# Supplementary Note: A Two-Helix Minibinder on a CoA-Binding Domain Protein

The target is a CoA-binding domain-containing protein from an unclassified candidate division Zixibacteria bacterium. The binder covers a surface built from both loops and helices: polar and glycine-rich loops on one side, and a greasier patch of helical side chains on the other. Every structure and every outcome below is computed by a model; none has been measured.

Target sequence: MKDAVKKFVQSKTIAFYGASPGGKKFGNAVYKTLRKNDYNLIPVHPTADTIEGDKAYSNPESLPVKPEAAFICMKPDKAETVIDQLAEGGIKRIWFQQGADFANAIKKAEAAGIETVSGKCILMYAEPVTGLHAFHRWLWKLLGKY

Starting binder sequence: SEEARQRILRELRRRREISDRIFNRLQAIDEAMDEDDPGAGALARLQMSVVEFSQRLAFLYEVVAHL

On the target, the loop part of this surface includes S20, P21, K24, K25, H45, K75, Q98 and G99. The helical part includes F26, A29, L123, M124, F135, H136 and L139. The binder is a 67-residue minibinder whose two helices are joined by a short loop. In the starting model, helix 1 lies along target Q98 and G99, with N24 hydrogen-bonded to Q98. The loop reaches K25 through the backbone of M33. Helix 2 runs across F26 and L123 towards F135, using Q47, M48, V51, Q55 and F59. Each mutant below is compared with the working design, which changes only when a mutant is predicted to bind better.

## Helix 1 along the G99 loop

The first mutant carries Q27A, on helix 1. Predicted affinity for the Q27A variant goes up, and it becomes the working design. Q27 rests against target G99, and the much smaller A27 still does. Elsewhere, binder D30 gains a salt bridge with target K25, while E35 loses its contact with S20. The local contact is kept rather than improved, so the new charge pair may contribute, but the contacts do not settle the cause.

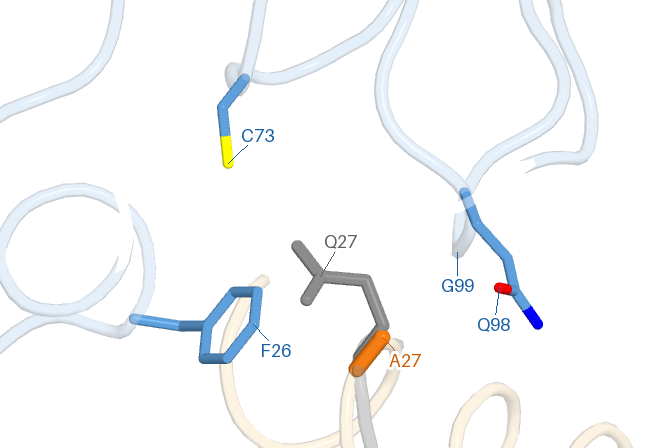
Q27A close-up, with the old side chain in gray, the new one in orange and target residues F26, C73, Q98 and G99 in blue. Each close-up shows one of several predicted models, with close polar atoms joined by dashes; the text goes by what most predictions agree on, which may be fewer bonds.

The next substitution is E31I, one helical turn further along. Applied to the working design, E31I is predicted to favor binding, and it is carried forward. Both E31 and I31 lie against target K75. Nearby, D30 gives up its salt bridge with K25; its side chain now hydrogen-bonds to the backbone of F26 and rests against that residue. A plausible reason for the gain is that a branched, apolar side chain packs well along the carbon chain of a lysine.

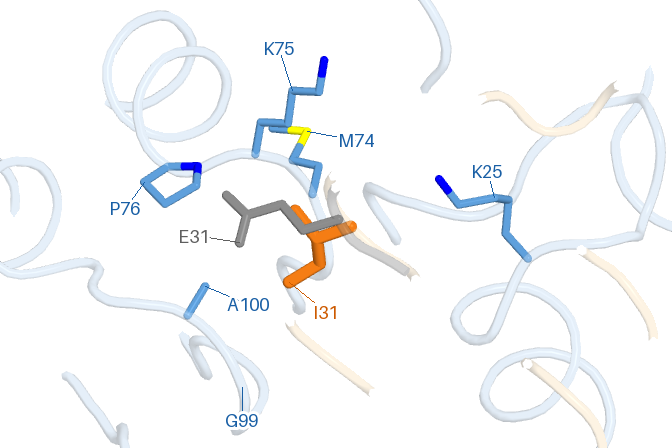
E31I close-up, with the old binder laid onto the new pose and target residues K25, M74, K75, P76, G99 and A100 drawn.

A28T places a slightly larger, polar side chain on the same helix. Swapped into the working design, the A28T change is not predicted to alter binding to the target, and the working design stays as it was. A28 only grazes target G99, and so does T28. At a distance, F59 picks up L139 and M48 loses A29. With so little contact at position 28 in either case, a small change of side chain probably has little to act on.

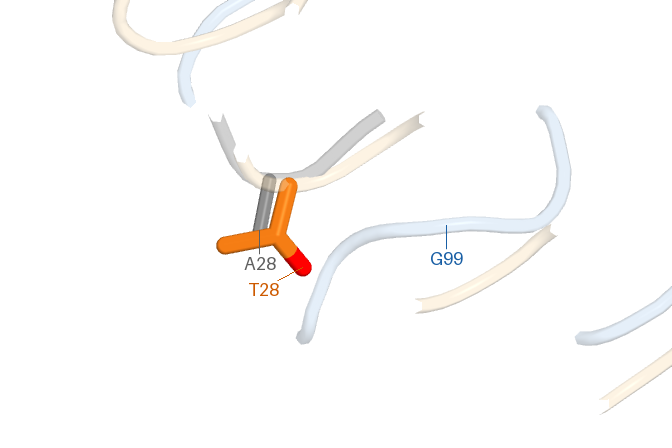
A28T close-up, with target residue G99 drawn.

## Helix 2 from K24 to F135

A44W puts the largest natural side chain on helix 2, opposite the target's lysine pair. The A44W variant's affinity for the target is estimated to be lower than that of the working design, so it is set aside. A44 sits against target K25; W44 spreads over K24, K25, F26 and A29. A40 and F59 also gain contacts, with K24 and L139, while E35 loses K25. More contact does not bring a better prediction here. The likely cost is bulk, at a place where alanine already fits closely.

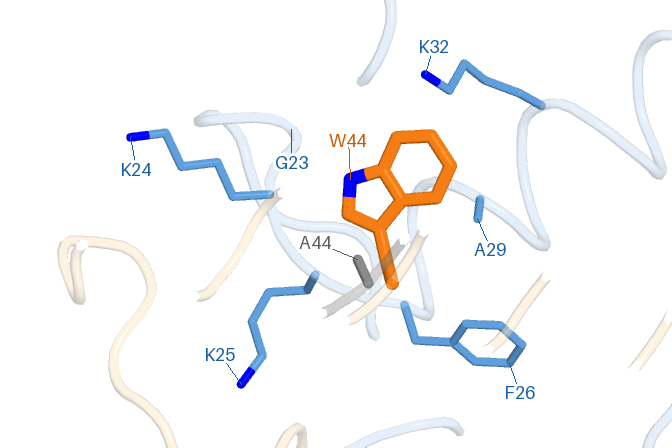
A44W close-up, with target residues G23, K24, K25, F26, A29 and K32 drawn.

The following mutant combines A40E + F59M, near the two ends of helix 2. Set against the working design, it is predicted to be an equivalent binder of the target and is not adopted. E40, like A40, just brushes target K24, and no salt bridge appears despite the opposite charges. F59 has no lasting contact with the target, whereas M59 rests against F135. In the loop, E35 leaves S20, the G22 backbone and K25, and hydrogen-bonds to H45 instead. The two substitutions cannot be judged separately from this result.

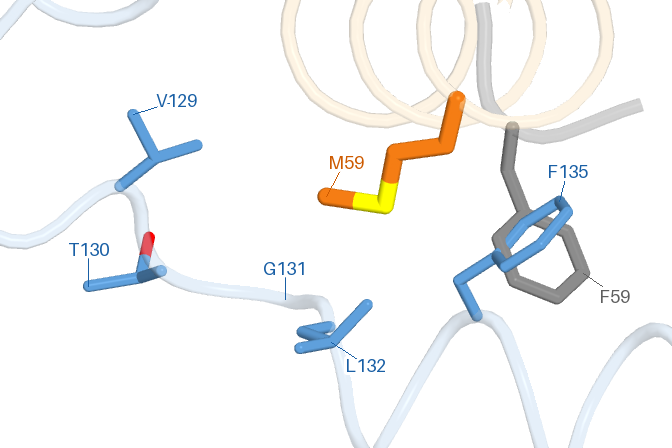
F59M close-up from the A40E + F59M mutant, with target residues V129, T130, G131, L132 and F135 drawn.

V51I makes an apolar side chain in the middle of helix 2 slightly larger. Relative to the working design, V51I probably binds the same, by prediction, and is not carried forward. V51 lies against target C121 and L123, and I51 keeps both neighbors. The two side chains are alike in character and differ by a single carbon, which is consistent with the unchanged prediction.

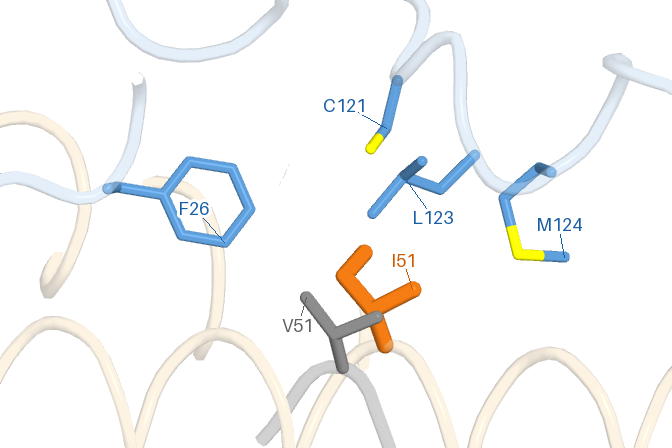
V51I close-up, with target residues F26, C121, L123 and M124 drawn.

## Position 27 and the loop between the helices

A27Q returns position 27 to its starting residue, now alongside I31. Predicted affinity for the A27Q variant stays the same, and alanine is retained. Q27 rests against target G99, as A27 does. N24 also comes up to G99, I31 reaches M74, and E35 exchanges its hydrogen bond to the G22 backbone for contact with P21. Glycine has no side chain, so it may accept either neighbor. In this context, at least, alanine shows no clear advantage over glutamine.

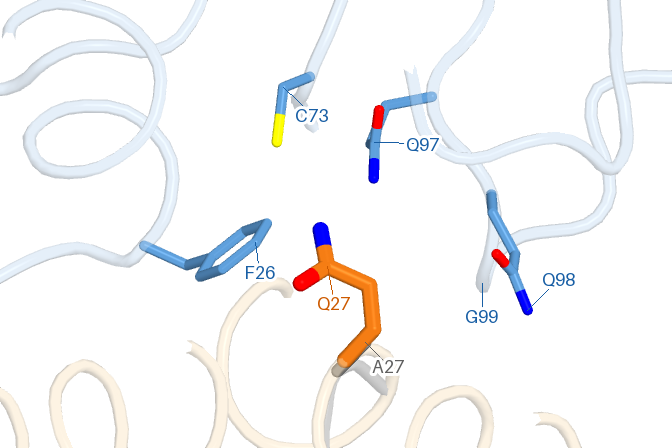
A27Q close-up, with target residues F26, C73, Q97, Q98 and G99 drawn.

E35D + H66N pairs a substitution in the loop with one near the binder's C-terminus. Applied to the working design, the pair is predicted to be binding-neutral and is left out. E35 hydrogen-bonds to target S20 and to the backbone of G22, and D35 keeps both bonds, though it lies against G22 rather than K25. H66 has no lasting contact with the target, while N66 touches W140. Aspartate is one carbon shorter but keeps the acid group, which fits the preserved bonds. The separate effects remain unknown.

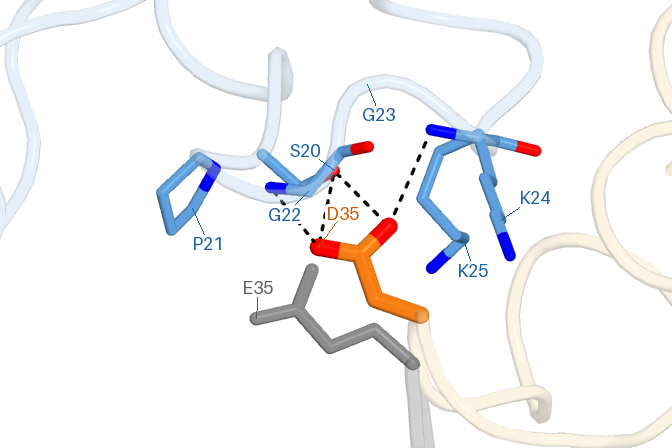
E35D close-up from the E35D + H66N mutant, with target residues S20, P21, G22, G23, K24 and K25 drawn.

E35Q removes the charge at the same loop position while nearly preserving the side chain's size. Swapped into the working design, the E35Q change is not predicted to alter binding to the target, and glutamate stays. Q35 keeps the hydrogen bonds to target S20 and the G22 backbone, remains against K25, and adds contact with S20 and P21. The neutral amide can also form hydrogen bonds, so the negative charge itself may matter little here.

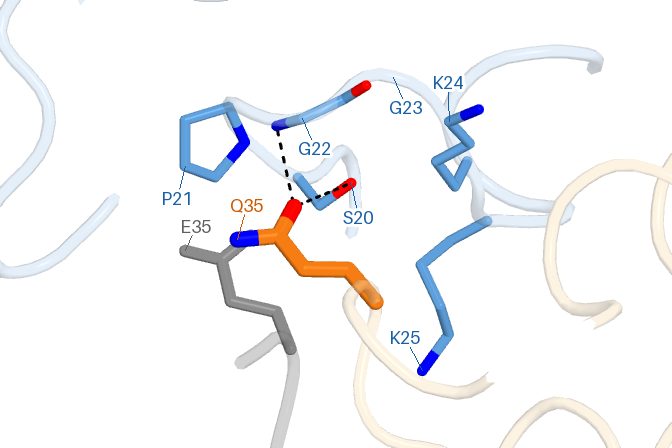
E35Q close-up, with target residues S20, P21, G22, G23, K24 and K25 drawn.

M33L exchanges one apolar side chain for another in the loop. The M33L variant's affinity for the target is estimated to be close to that of the working design, which is unchanged. The contact at this position is a hydrogen bond from the binder's backbone to target K25, and it is present with either residue. Around it, E35 swaps S20, G22 and K25 for a hydrogen bond to H45, and A40 settles against K24. Because the backbone makes the bond, the side chain may be fairly free to vary.

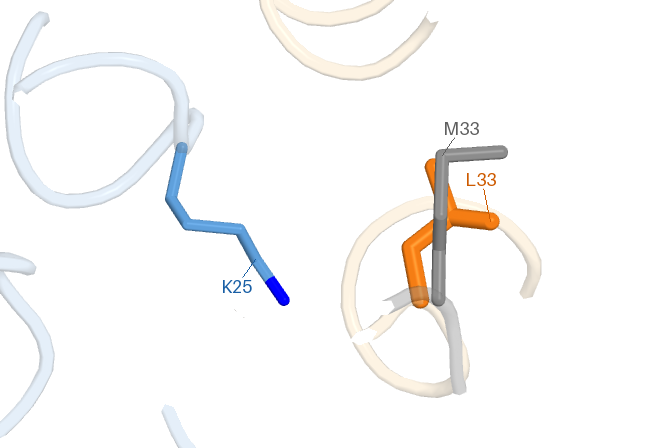
M33L close-up, with target residue K25 drawn.

## Helix 2 and the approach to Q98

F59M is now tested alone. Set against the working design, the F59M variant is predicted to be an equivalent binder of the target, and phenylalanine stays. F59 has no lasting contact with the target, while M59 lies against H136; E35 loses K25. Both side chains are large and apolar, which may be why exchanging them changes little.

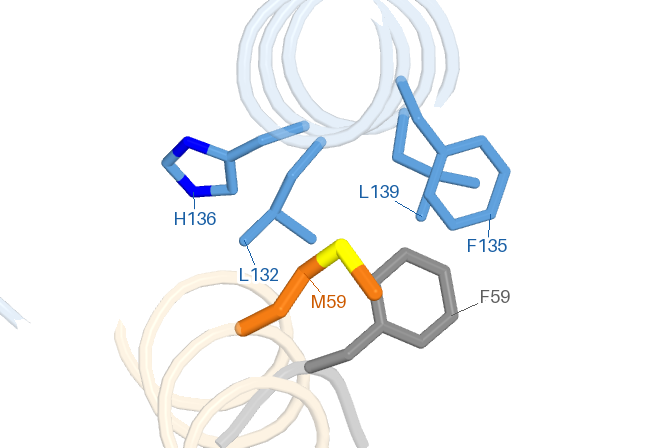
F59M close-up, with target residues L132, F135, H136 and L139 drawn.

M48A trims a long side chain at the center of helix 2. Relative to the working design, M48A probably binds the same, by prediction, and methionine is kept. M48 lies against target F26, A29 and L123. A48 merely skims F26 and A29 and no longer reaches L123. Such a loss of contact would usually suggest weaker binding, so the contacts do not explain this result.

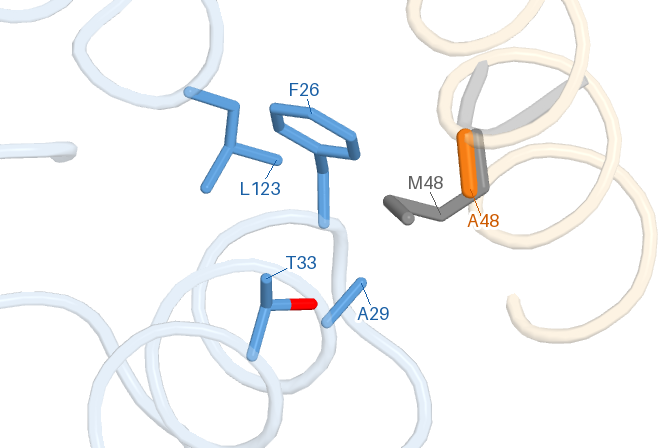
M48A close-up, with target residues F26, A29, T33 and L123 drawn.

N24S + A40G changes one residue on each helix, and both become smaller. Predicted affinity for the N24S + A40G variant goes up, and both substitutions enter the working design. S24 keeps the hydrogen bond to target Q98 that N24 makes, and D20 adds another to the same residue. G40, like A40, only skirts K24. F23 gains C121 and I31 gains G99, while A27 loses G99 and E35 loses its bonds to S20 and the G22 backbone. The second hydrogen bond at Q98 may help, but neither substitution can be given the credit alone.

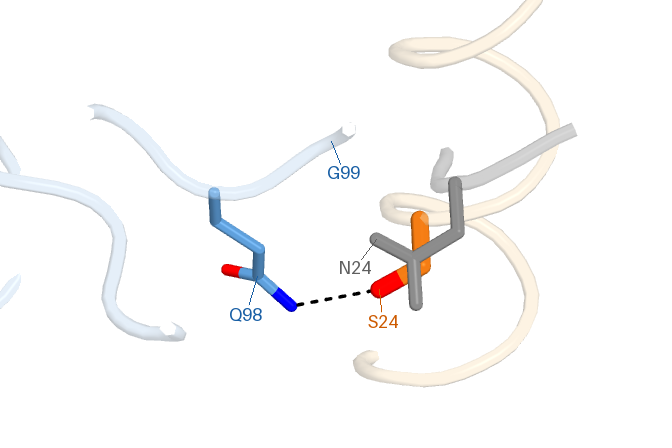
N24S close-up from the N24S + A40G mutant, with target residues Q98 and G99 drawn.

F59Y adds a hydroxyl group to the aromatic ring near the end of helix 2. Applied to the working design, F59Y is predicted to be binding-neutral and is not adopted. F59 now lies against target F135, H136 and L139; Y59 lies against L132 and H136. I31 also gains M74. The aromatic ring is retained, which may be enough to hold the prediction steady while its neighbors shift.

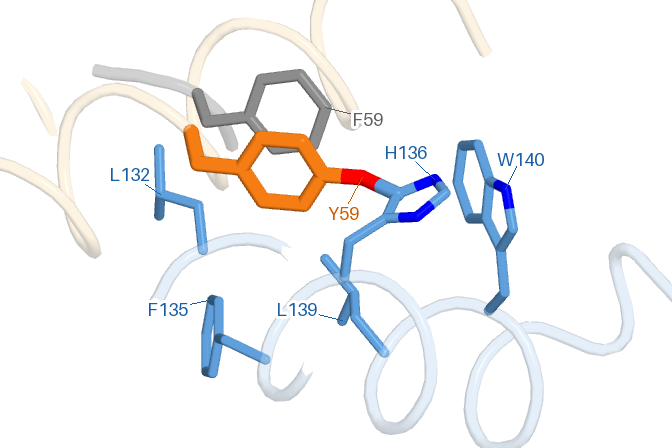
F59Y close-up, with target residues L132, F135, H136, L139 and W140 drawn.

## The H45 pocket and the K25 edge

S24Q + E35S changes helix 1 and the loop together. Swapped into the working design, the pair is predicted to impair binding to the target and is rejected. Q24 still hydrogen-bonds to target Q98, but the D20 bond to that residue is lost. E35 rests against S20 and H45 and hydrogen-bonds to H45; S35 has only marginal contact with K25. The backbone bond between G41 and K24 also disappears, although D36 gains a hydrogen bond to S20. Serine may be too short to replace glutamate at H45, but the two substitutions are not separated.

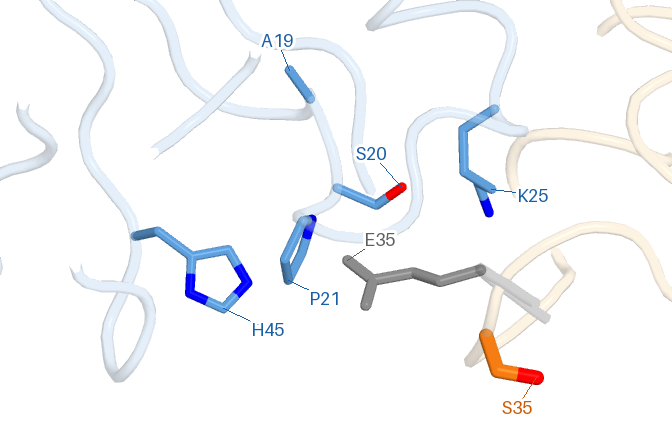
E35S close-up from the S24Q + E35S mutant, with target residues A19, S20, P21, K25 and H45 drawn.

E35L tests the loop position by itself. The E35L variant's affinity for the target is estimated to be lower than that of the working design, so glutamate stays. L35 loses the hydrogen bond to target H45 and the contact with S20, and scarcely meets K25; I31 gains M74. Leucine has size but no polar group to offer H45, which probably accounts for the drop.

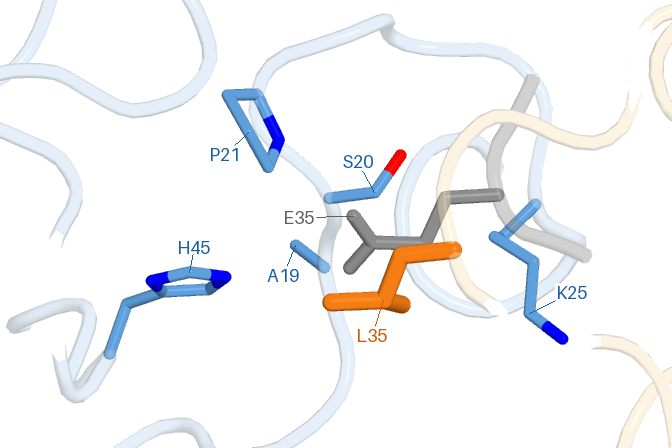
E35L close-up, with target residues A19, S20, P21, K25 and H45 drawn.

I31G strips the side chain from position 31. Set against the working design, the I31G variant is predicted to be a weaker binder of the target and is discarded. I31 lies against target K75, G99 and A100, whereas G31 makes only slight contact with K25 and K75. A27 regains G99, but A44 loses F26. The missing apolar side chain is the likeliest cause.

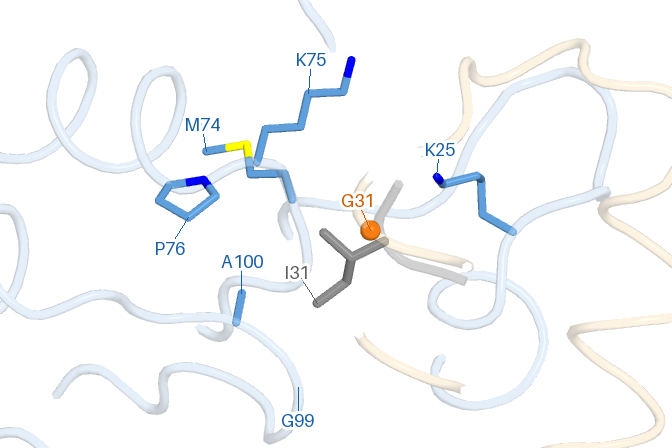
I31G close-up, with target residues K25, M74, K75, P76, G99 and A100 drawn.

M33N puts a polar side chain in the loop. Relative to the working design, M33N probably binds the same, by prediction, and methionine remains. The backbone hydrogen bond to target K25 persists with N33, and Q55 gains V129. As with leucine, the side chain can change while the backbone contact stays.

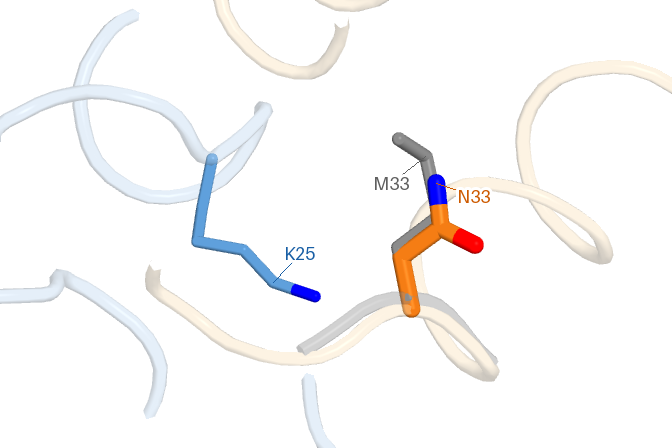
M33N close-up, with target residue K25 drawn.

## The complete interface

The best design overall is the one that carries Q27A, E31I, N24S and A40G. It is predicted to bind far better than the starting design, and its interface is modelled with confidence. D20 and S24 both hydrogen-bond to target Q98, I31 covers K75, G99 and A100, and E35 holds H45. Helix 2 spans F26, L123 and M124 and ends with F59 against F135, H136 and L139.

Final binder sequence: SEEARQRILRELRRRREISDRIFSRLAAIDIAMDEDDPGGGALARLQMSVVEFSQRLAFLYEVVAHL

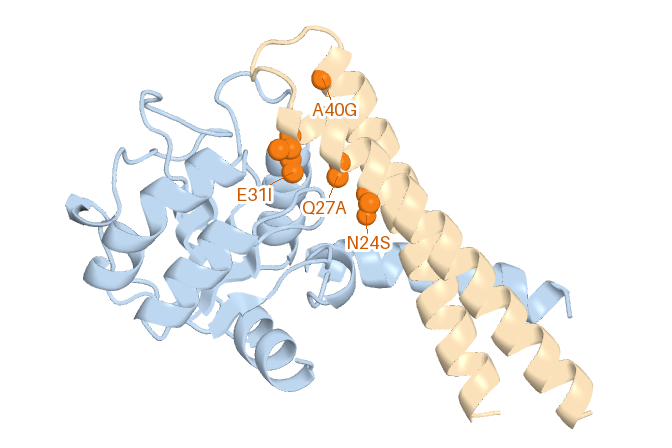
The whole final complex, with the target in pale blue, the binder in pale orange and the side chains that differ from the start shown as orange spheres.

## What this target wants from a binder

The predictions favor a branched apolar side chain at binder position 31, against target K75 and G99: isoleucine improves on glutamate, and glycine is worse than isoleucine. At position 35, they favor a polar side chain long enough to hydrogen-bond with the S20–H45 side of the surface. Glutamine is tolerated, and aspartate is too in a paired test. Leucine is disfavored, as is serine, though serine was tested only alongside S24Q.

Position 44 is best kept small, since tryptophan is predicted to hurt despite its added contacts. Position 24 suits a short polar residue facing Q98, but serine's benefit is entangled with A40G. Position 27 accepts alanine or glutamine, with alanine's early advantage not repeated later.

Along helix 2, valine or isoleucine serves at position 51, and phenylalanine, tyrosine or methionine at 59. Position 48 tolerates even alanine, so its contacts should not be overvalued. At position 33, what recurs is the backbone bond to K25, whatever the side chain. Overall, the predictions advise against removing the apolar group at 31, losing the polar reach at 35, or crowding position 44.